Student: A lone tyrosine stands out among the polar and aliphatic side chains of this site. The target is an ArsR family transcriptional regulator from Deferribacter desulfuricans, and the binder is a 94-residue minibinder.

Target sequence: MFYNENMETLLEEIKNKKLVLDVFKALSNELRLDIVQSLSKSPKYVNDLQEEFSNYDPTSISKQLAVLKNSGIVDSVREGKKIKYYLKLDCVGKMIMCIDSH

Starting binder: PESESFRTLFEQNDALFDEFEKNMAAAFARFAENTGASEDDVQLVIQAAFEKAEDLSENSGNERAVRLFFDFFEFLLESNDDPETILEAIEALP

A model of the two together, with the target as the first chain:
């Protein structure tokens, strides 16, 4: 298995270093981390996330979702007048749980 | 003091988004009241605005473009146009 032995070379060859750095930057925030964990369980409408995180202003949730989408971690789909968000990089949810578990 | 200038510039972009977030909650409430827009319609407009702002910030790296967009969006909200008109205006921006 060459994956671990070639991780630095793989990042340079693929030129995905920007994506990886953007992901870590986006995850260095408590609310965004919690949103990603929520979306790792299931896709959710923006309104559902606003209710789940009702201790934050609804606009703050919308702002953080935009940041997460711009980083490539999540994506959205318009279903009529509602917007559903889902985890685009499924591996990010698993990485968070891995770090959290030791 | 280049490292402090870099950190200050980075913090200005975050502050600009925070300022927009704070200022716009009341504006969205007024927009909904004045136009009769549903919560779902208002949420579509909110999400489109933040996503466009993030795209502008990443693509241009230009605080002025992001500031201009926020000023334009605030003007659109105060015009009390219907939500679909506002969405089209946002999506038409490059």
């Amino acid at each position: 298995m060459f994956y671990n032995e070639n991780m630095e070379t793989l990042l340079e060859e693929i030129k995905n270093k920007k994506l990886v750095l953007d992901v870590f930057k986006a995850l260095s925030n408590e609310l965004r981390l919690d949103i990603v964990q929520s979306l790792s369980k299931s896709p959710k409408y923006v309104n559902d996330l606003q209710e789940e995180f009702s201790n934050y202003d609804p606009t703050s949730i919308s702002k953080q979702l935009a940041v997460l989408k711009n980083s490539g971690i999540v994506d959205s789909v318009r279903e009529g007048k509602k917007i559903k968000y889902y985890l685009k990089l499924d591996c990010v949810g698993k990485m968070i749980m891995c770090i959290d578990s030791h | 003091p280049e490292s402090e200038s870099f950190r200050t510039l980075f913090e200005q972009n975050d502050a600009l988004f925070d300022e927009f977030e704070k200022n716009m909650a009341a504006a969205f409430a007024r927009f909904a009241e004045n136009t009769g827009a549903s919560e779902d319609d208002v949420q579509l407009v909110i999400q489109a605005a933040f996503e466009k702002a993030e795209d502008l910030s990443e693509n241009s790296g230009n605080e002025r473009a992001v500031r201009l967009f926020f000023d334009f969006f605030e003007f659109l909200l105060e015009s009390n146009d219907d939500p679909e008109t506002i969405l089209e205006a946002i999506e038409a921006l490059p």

Tutor: That is the target's Tyr85, on a strand facing the binder's second helix. Every structure and binding verdict here comes from computation, not experiment. Each round mutates the incumbent, the best binder so far.

Student: Is E54L an upgrade?

Tutor: No, more of a predicted sidegrade, so the starting design stays. In the second helix, leucine rests against the target's Ala66, Val67 and Asn70 just as glutamate does. Carbon packing seems sufficient here in this design.

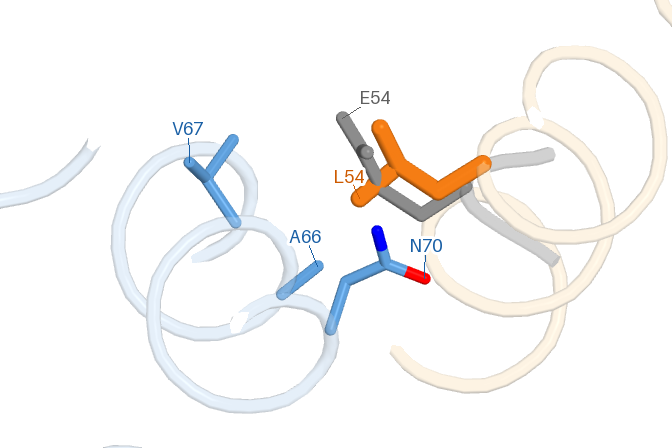
E54L beside the target's Ala66, Val67 and Asn70, with the old side chain gray, the new one orange and target residues blue. These views use one predicted model apiece and draw its polar contacts as dashes; the text counts only contacts that most of the models share.

Student: Do E21Q and E51W render the binder less effective?

Tutor: Yes, less effective in the model, and no reliable pose emerges. Glu21, in the first helix, hydrogen-bonds to the target's Ser60 and forms a salt bridge with Lys63. Glu51, in the second, pairs with the target's Lys69 and hydrogen-bonds to Tyr85. Removing both charges plausibly hurts, but neither mutation can be singled out.

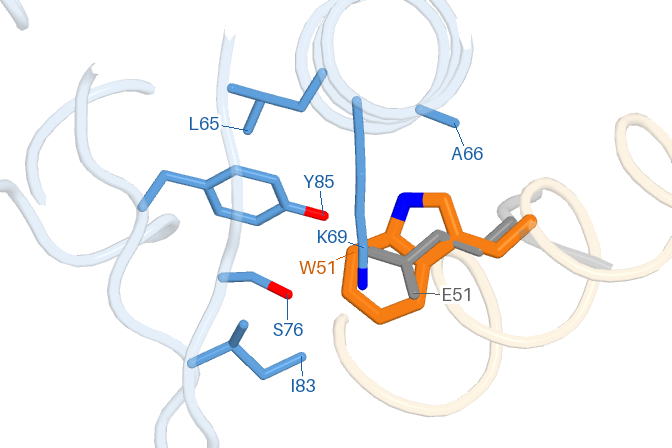
E51W laid onto the earlier pose, near the target's Ala66, Lys69 and Tyr85.

Student: Can I order Q47K without worrying about losing binding?

Tutor: No, predicted binding drops. Gln47, midway along the second helix, hydrogen-bonds to the target's Ser62 and Tyr85 and touches Ile83. The variant's placement is uncertain, but lysine cannot both donate and accept hydrogen bonds as an amide can.

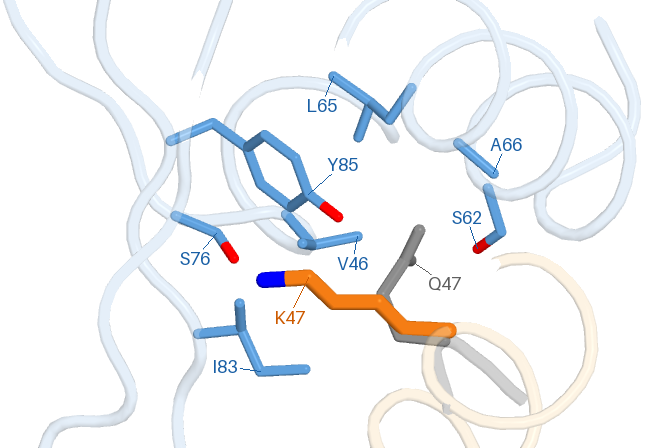
Q47K laid onto the earlier pose, near the target's Ser62, Ile83 and Tyr85.

Student: Is F10H with L44E an upgrade?

Tutor: No, a predicted downgrade, without a trustworthy pose. Phe10, in the first helix, leans on the target's Lys25. Leu44, in the second, nestles among the target's Arg78, Lys81 and Ile83. Both positions become more polar, so either could be responsible.

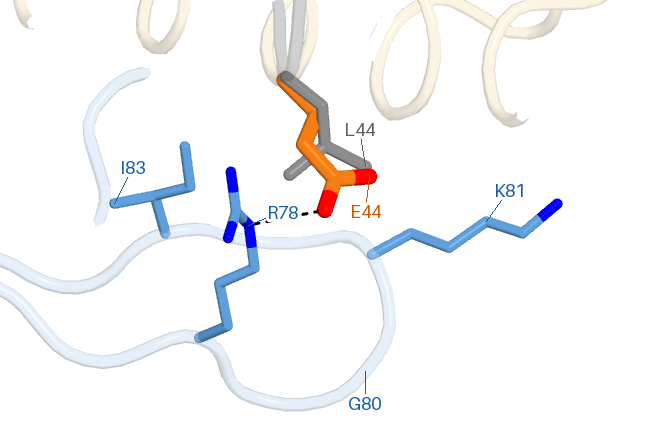
L44E among the target's Arg78, Lys81 and Ile83.

Student: Does N62S make the binder less effective?

Tutor: No, it is predicted to be about equally effective, and the incumbent stays. Neither side chain at this binder loop position keeps steady contact with the target.

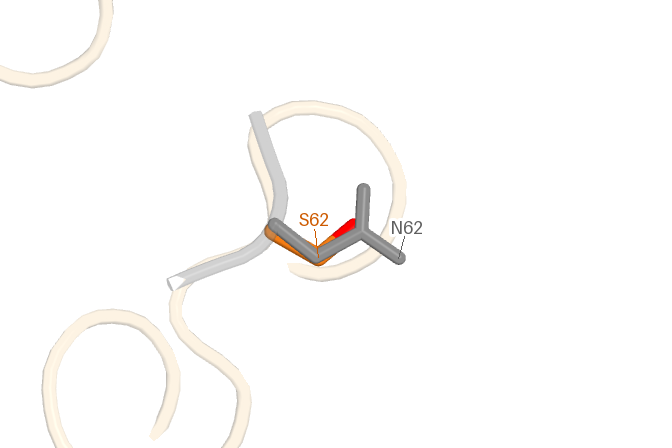
N62S, with no target residue close enough to draw.

Student: Can I order Q47R without risking binding?

Tutor: No, binding is expected to fall, and the pose is unresolved. Like lysine, arginine replaces the amide linking the target's Ser62 and Tyr85 with a long cation. Together, these results suggest that length or positive charge suits this spot poorly.

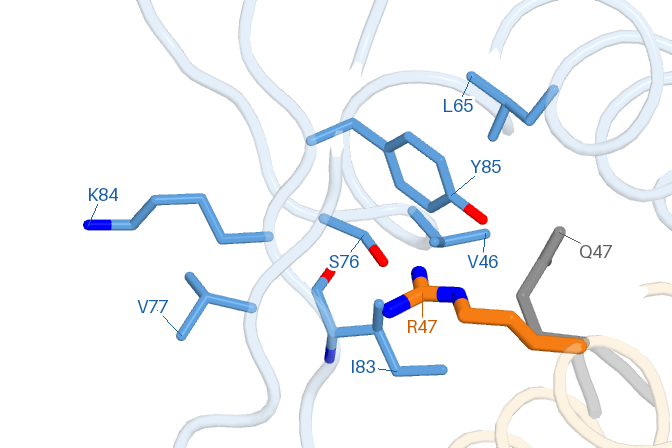
Q47R laid onto the earlier pose, near the target's Val46, Ile83 and Tyr85.

Student: Is A25Q an upgrade?

Tutor: No, a computed sidegrade, and it is set aside. Ala25, in the first helix, makes no lasting contact, whereas glutamine hydrogen-bonds to the target's Asp57 and Thr59. Those bonds may only repay the cost of displacing water.

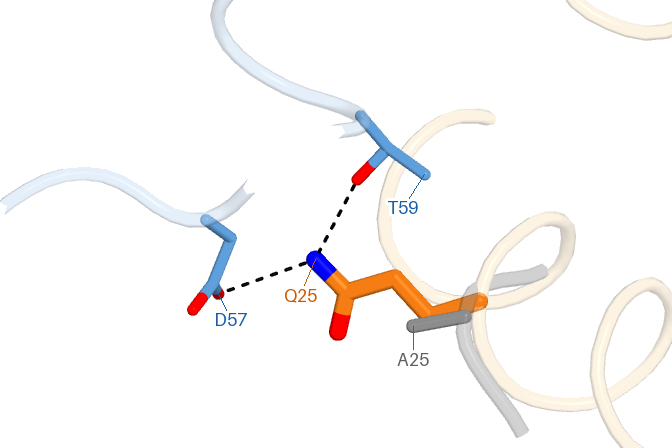
A25Q beside the target's Asp57 and Thr59.

Student: Does L44E alone render the binder less effective?

Tutor: Yes, predicted binding weakens, with no dependable pose. The target's Arg78 and Lys81 might seem to invite an acid, but their carbon stems and Ile83 probably form a greasy cradle for leucine. This mutation could account for the drop seen with F10H.

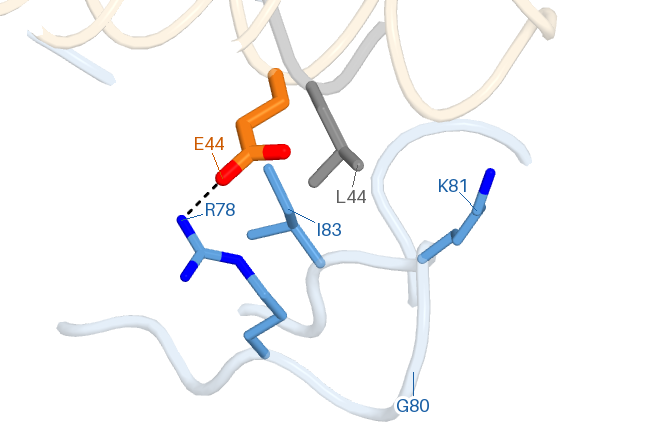
L44E alone, near the target's Arg78, Lys81 and Ile83.

Student: Can I order Q43S with E58N without losing binding?

Tutor: Yes, predicted binding holds about steady, though the pose is doubtful and the incumbent stays. On the second helix, Gln43 hydrogen-bonds to the target's Gln50 and Ser62, while Glu58 bonds to its Asn70 and Lys18 but lies near acidic Asp22. I cannot tell what the shorter replacements preserve.

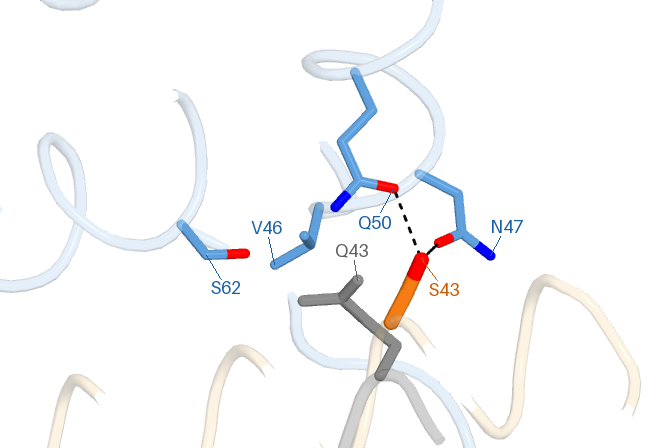
Q43S near the target's Val46, Gln50 and Ser62.

Student: Is F17L with Q43D an upgrade?

Tutor: Yes, a predicted upgrade, and the new incumbent. In the first helix, Phe17 only grazes the target's Lys63, whereas leucine packs against it, as Glu21 now does too. Asp43 keeps the hydrogen bond to the target's Gln50 but gives up Ser62 and Val46. Snugger packing may help, though the credit belongs to the pair.

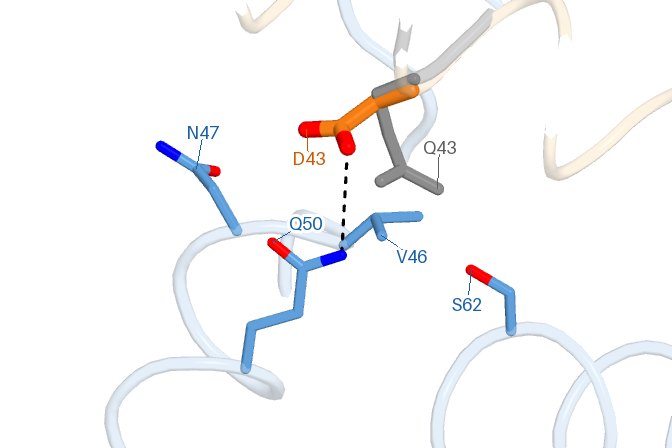
Q43D near the target's Val46, Gln50 and Ser62.

Student: Does F50H render the binder less effective?

Tutor: Yes, far less effective by prediction, with no convincing pose. Phe50, in the second helix, lies across the target's Thr59, Ser62 and Lys63. Though polar, these residues also offer carbon surfaces, which the smaller, more polar histidine probably covers poorly.

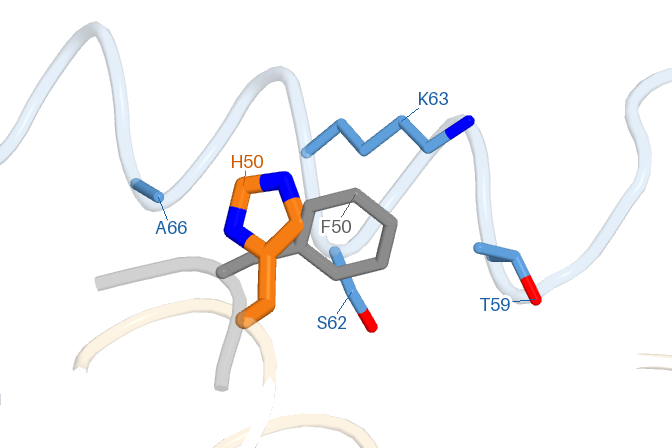
F50H near the target's Thr59, Ser62 and Lys63.

Student: Can I order E21Q with E51F without worrying about binding?

Tutor: No, predicted binding drops sharply and the placement is unclear. Again the acids paired with the target's Lys63 and Lys69 go together, and phenylalanine cannot replace the hydrogen bond to Tyr85. At least one glutamate seems important.

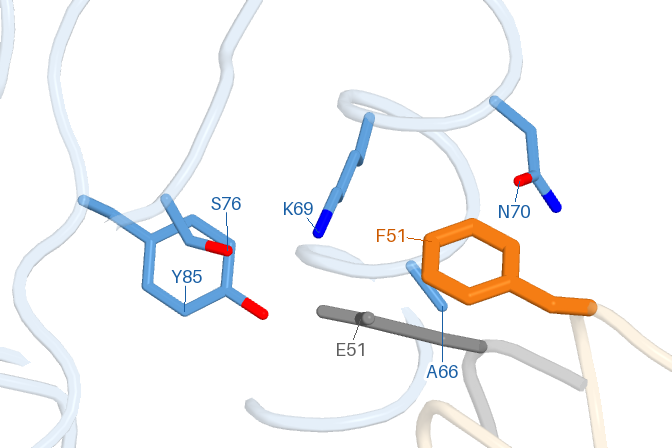
E51F near the target's Ala66, Lys69 and Tyr85.

Student: Is E58R an upgrade?

Tutor: Yes, an upgrade in the model, so it joins the incumbent. Glu58 here pairs with the target's Lys25. Arginine pairs with Asp22 instead and still touches Asn70, despite approaching positive Lys18. The binder's Glu54 and the backbone of Glu51 also gain hydrogen bonds to Asn70, suggesting a better seated helix.

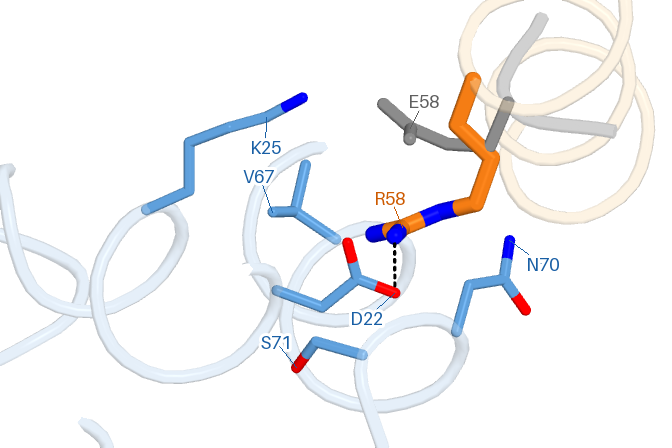
E58R near the target's Asp22, Lys25 and Asn70.

Student: Does E54L render this incumbent less effective?

Tutor: Yes, this time predicted binding weakens. Leucine keeps the packing on the target's Ala66, Val67 and Asn70, but cannot make Glu54's new hydrogen bond to Asn70. The binder's Glu51 and Arg58 lose touch with that asparagine too. The earlier swap had no such bond to break, which may explain the difference.

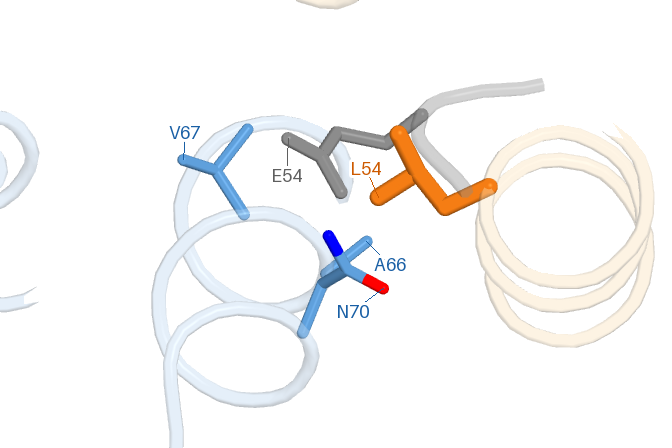
E54L in the updated binder, beside the target's Ala66, Val67 and Asn70.

Student: Can I order L44E with R58W without sacrificing binding?

Tutor: No, expect a large loss, with no credible pose. Glutamate again replaces the leucine on the target's Ile83, and tryptophan cannot form a salt bridge with its Asp22. L44E hurts alone in an earlier design, so tryptophan's share is unknown.

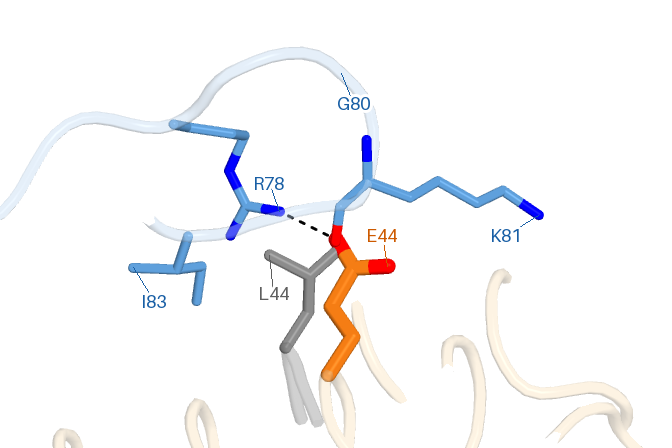
L44E, from the variant also carrying R58W, near the target's Arg78, Lys81 and Ile83.

Student: Is I46M with N80E an upgrade?

Tutor: Yes, a computed upgrade, and both carry forward. Ile46, in the second helix, just brushes the target's Ser62, while the longer methionine reaches Pro58, Thr59 and Ser62. The binder's Asp43 and Gln47 also settle against the target's Val46. Loop position 80 makes no steady contact either way, so methionine is the likelier contributor, though nothing isolates it.

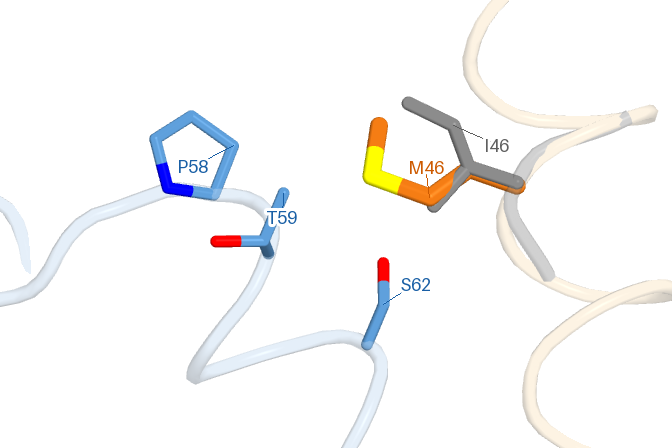
I46M against the target's Pro58, Thr59 and Ser62.

Student: Does F75E render the binder less effective?

Tutor: No, it is predicted to be more effective and becomes the incumbent. Position 75, in the third helix, has no stable target contact before or after, so the contacts leave this gain unexplained.

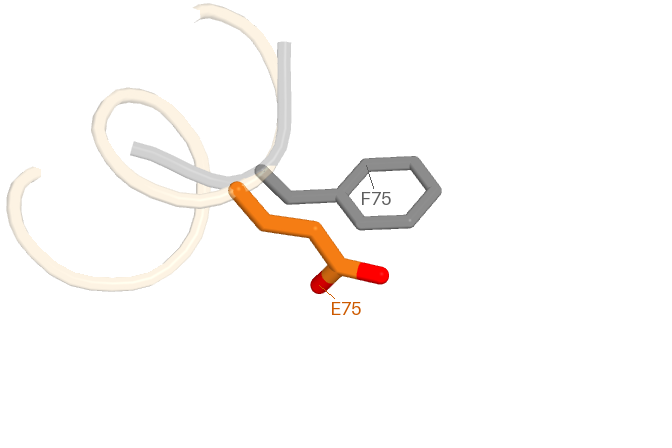
F75E, with no target residue close enough to draw.

Student: Which design is best overall?

Tutor: This one, carrying F17L, Q43D, I46M, E58R, F75E and N80E. It is predicted to bind far better than the start, with a confidently modelled interface.

Final binder: PESESFRTLFEQNDALLDEFEKNMAAAFARFAENTGASEDDVDLVMQAAFEKAEDLSRNSGNERAVRLFFDFFEELLESEDDPETILEAIEALP

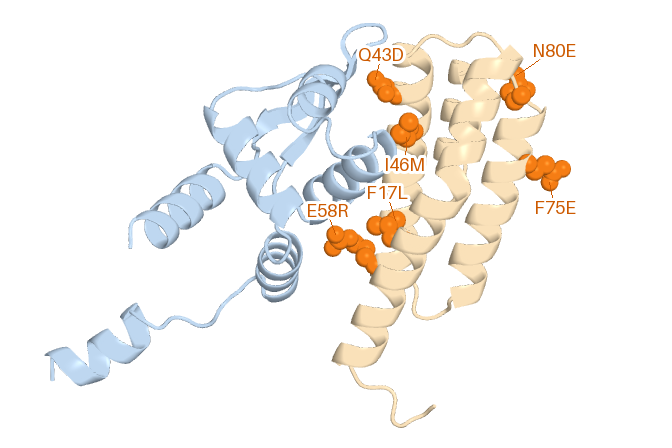
The final complex, with the target pale blue, the binder pale orange and the changed side chains as orange spheres.

Student: What does this target want from a binder?

Tutor: The predictions favor a second helix mixing hydrophobic packing with well-placed polar groups. The clearest preferences are Leu44 on the target's Arg78, Lys81 and Ile83, Phe50 across its Thr59, Ser62 and Lys63, and a neutral Gln47 linking its Ser62 and Tyr85. Near the helix's end, they favor Arg58 opposite the target's Asp22, together with Glu54 bonding to its Asn70.

Evidence from paired mutations supports keeping Glu21 and Glu51 opposite the target's Lys63 and Lys69. With the same caveat, it favors Leu17 against the target's Lys63, Asp43 by its Gln50 and Met46 reaching its Pro58.

The predictions argue against an acid at binder position 44, long cations at 47, histidine at 50, leucine at 54 once Arg58 is present, and removing the acids at 21 and 51 together.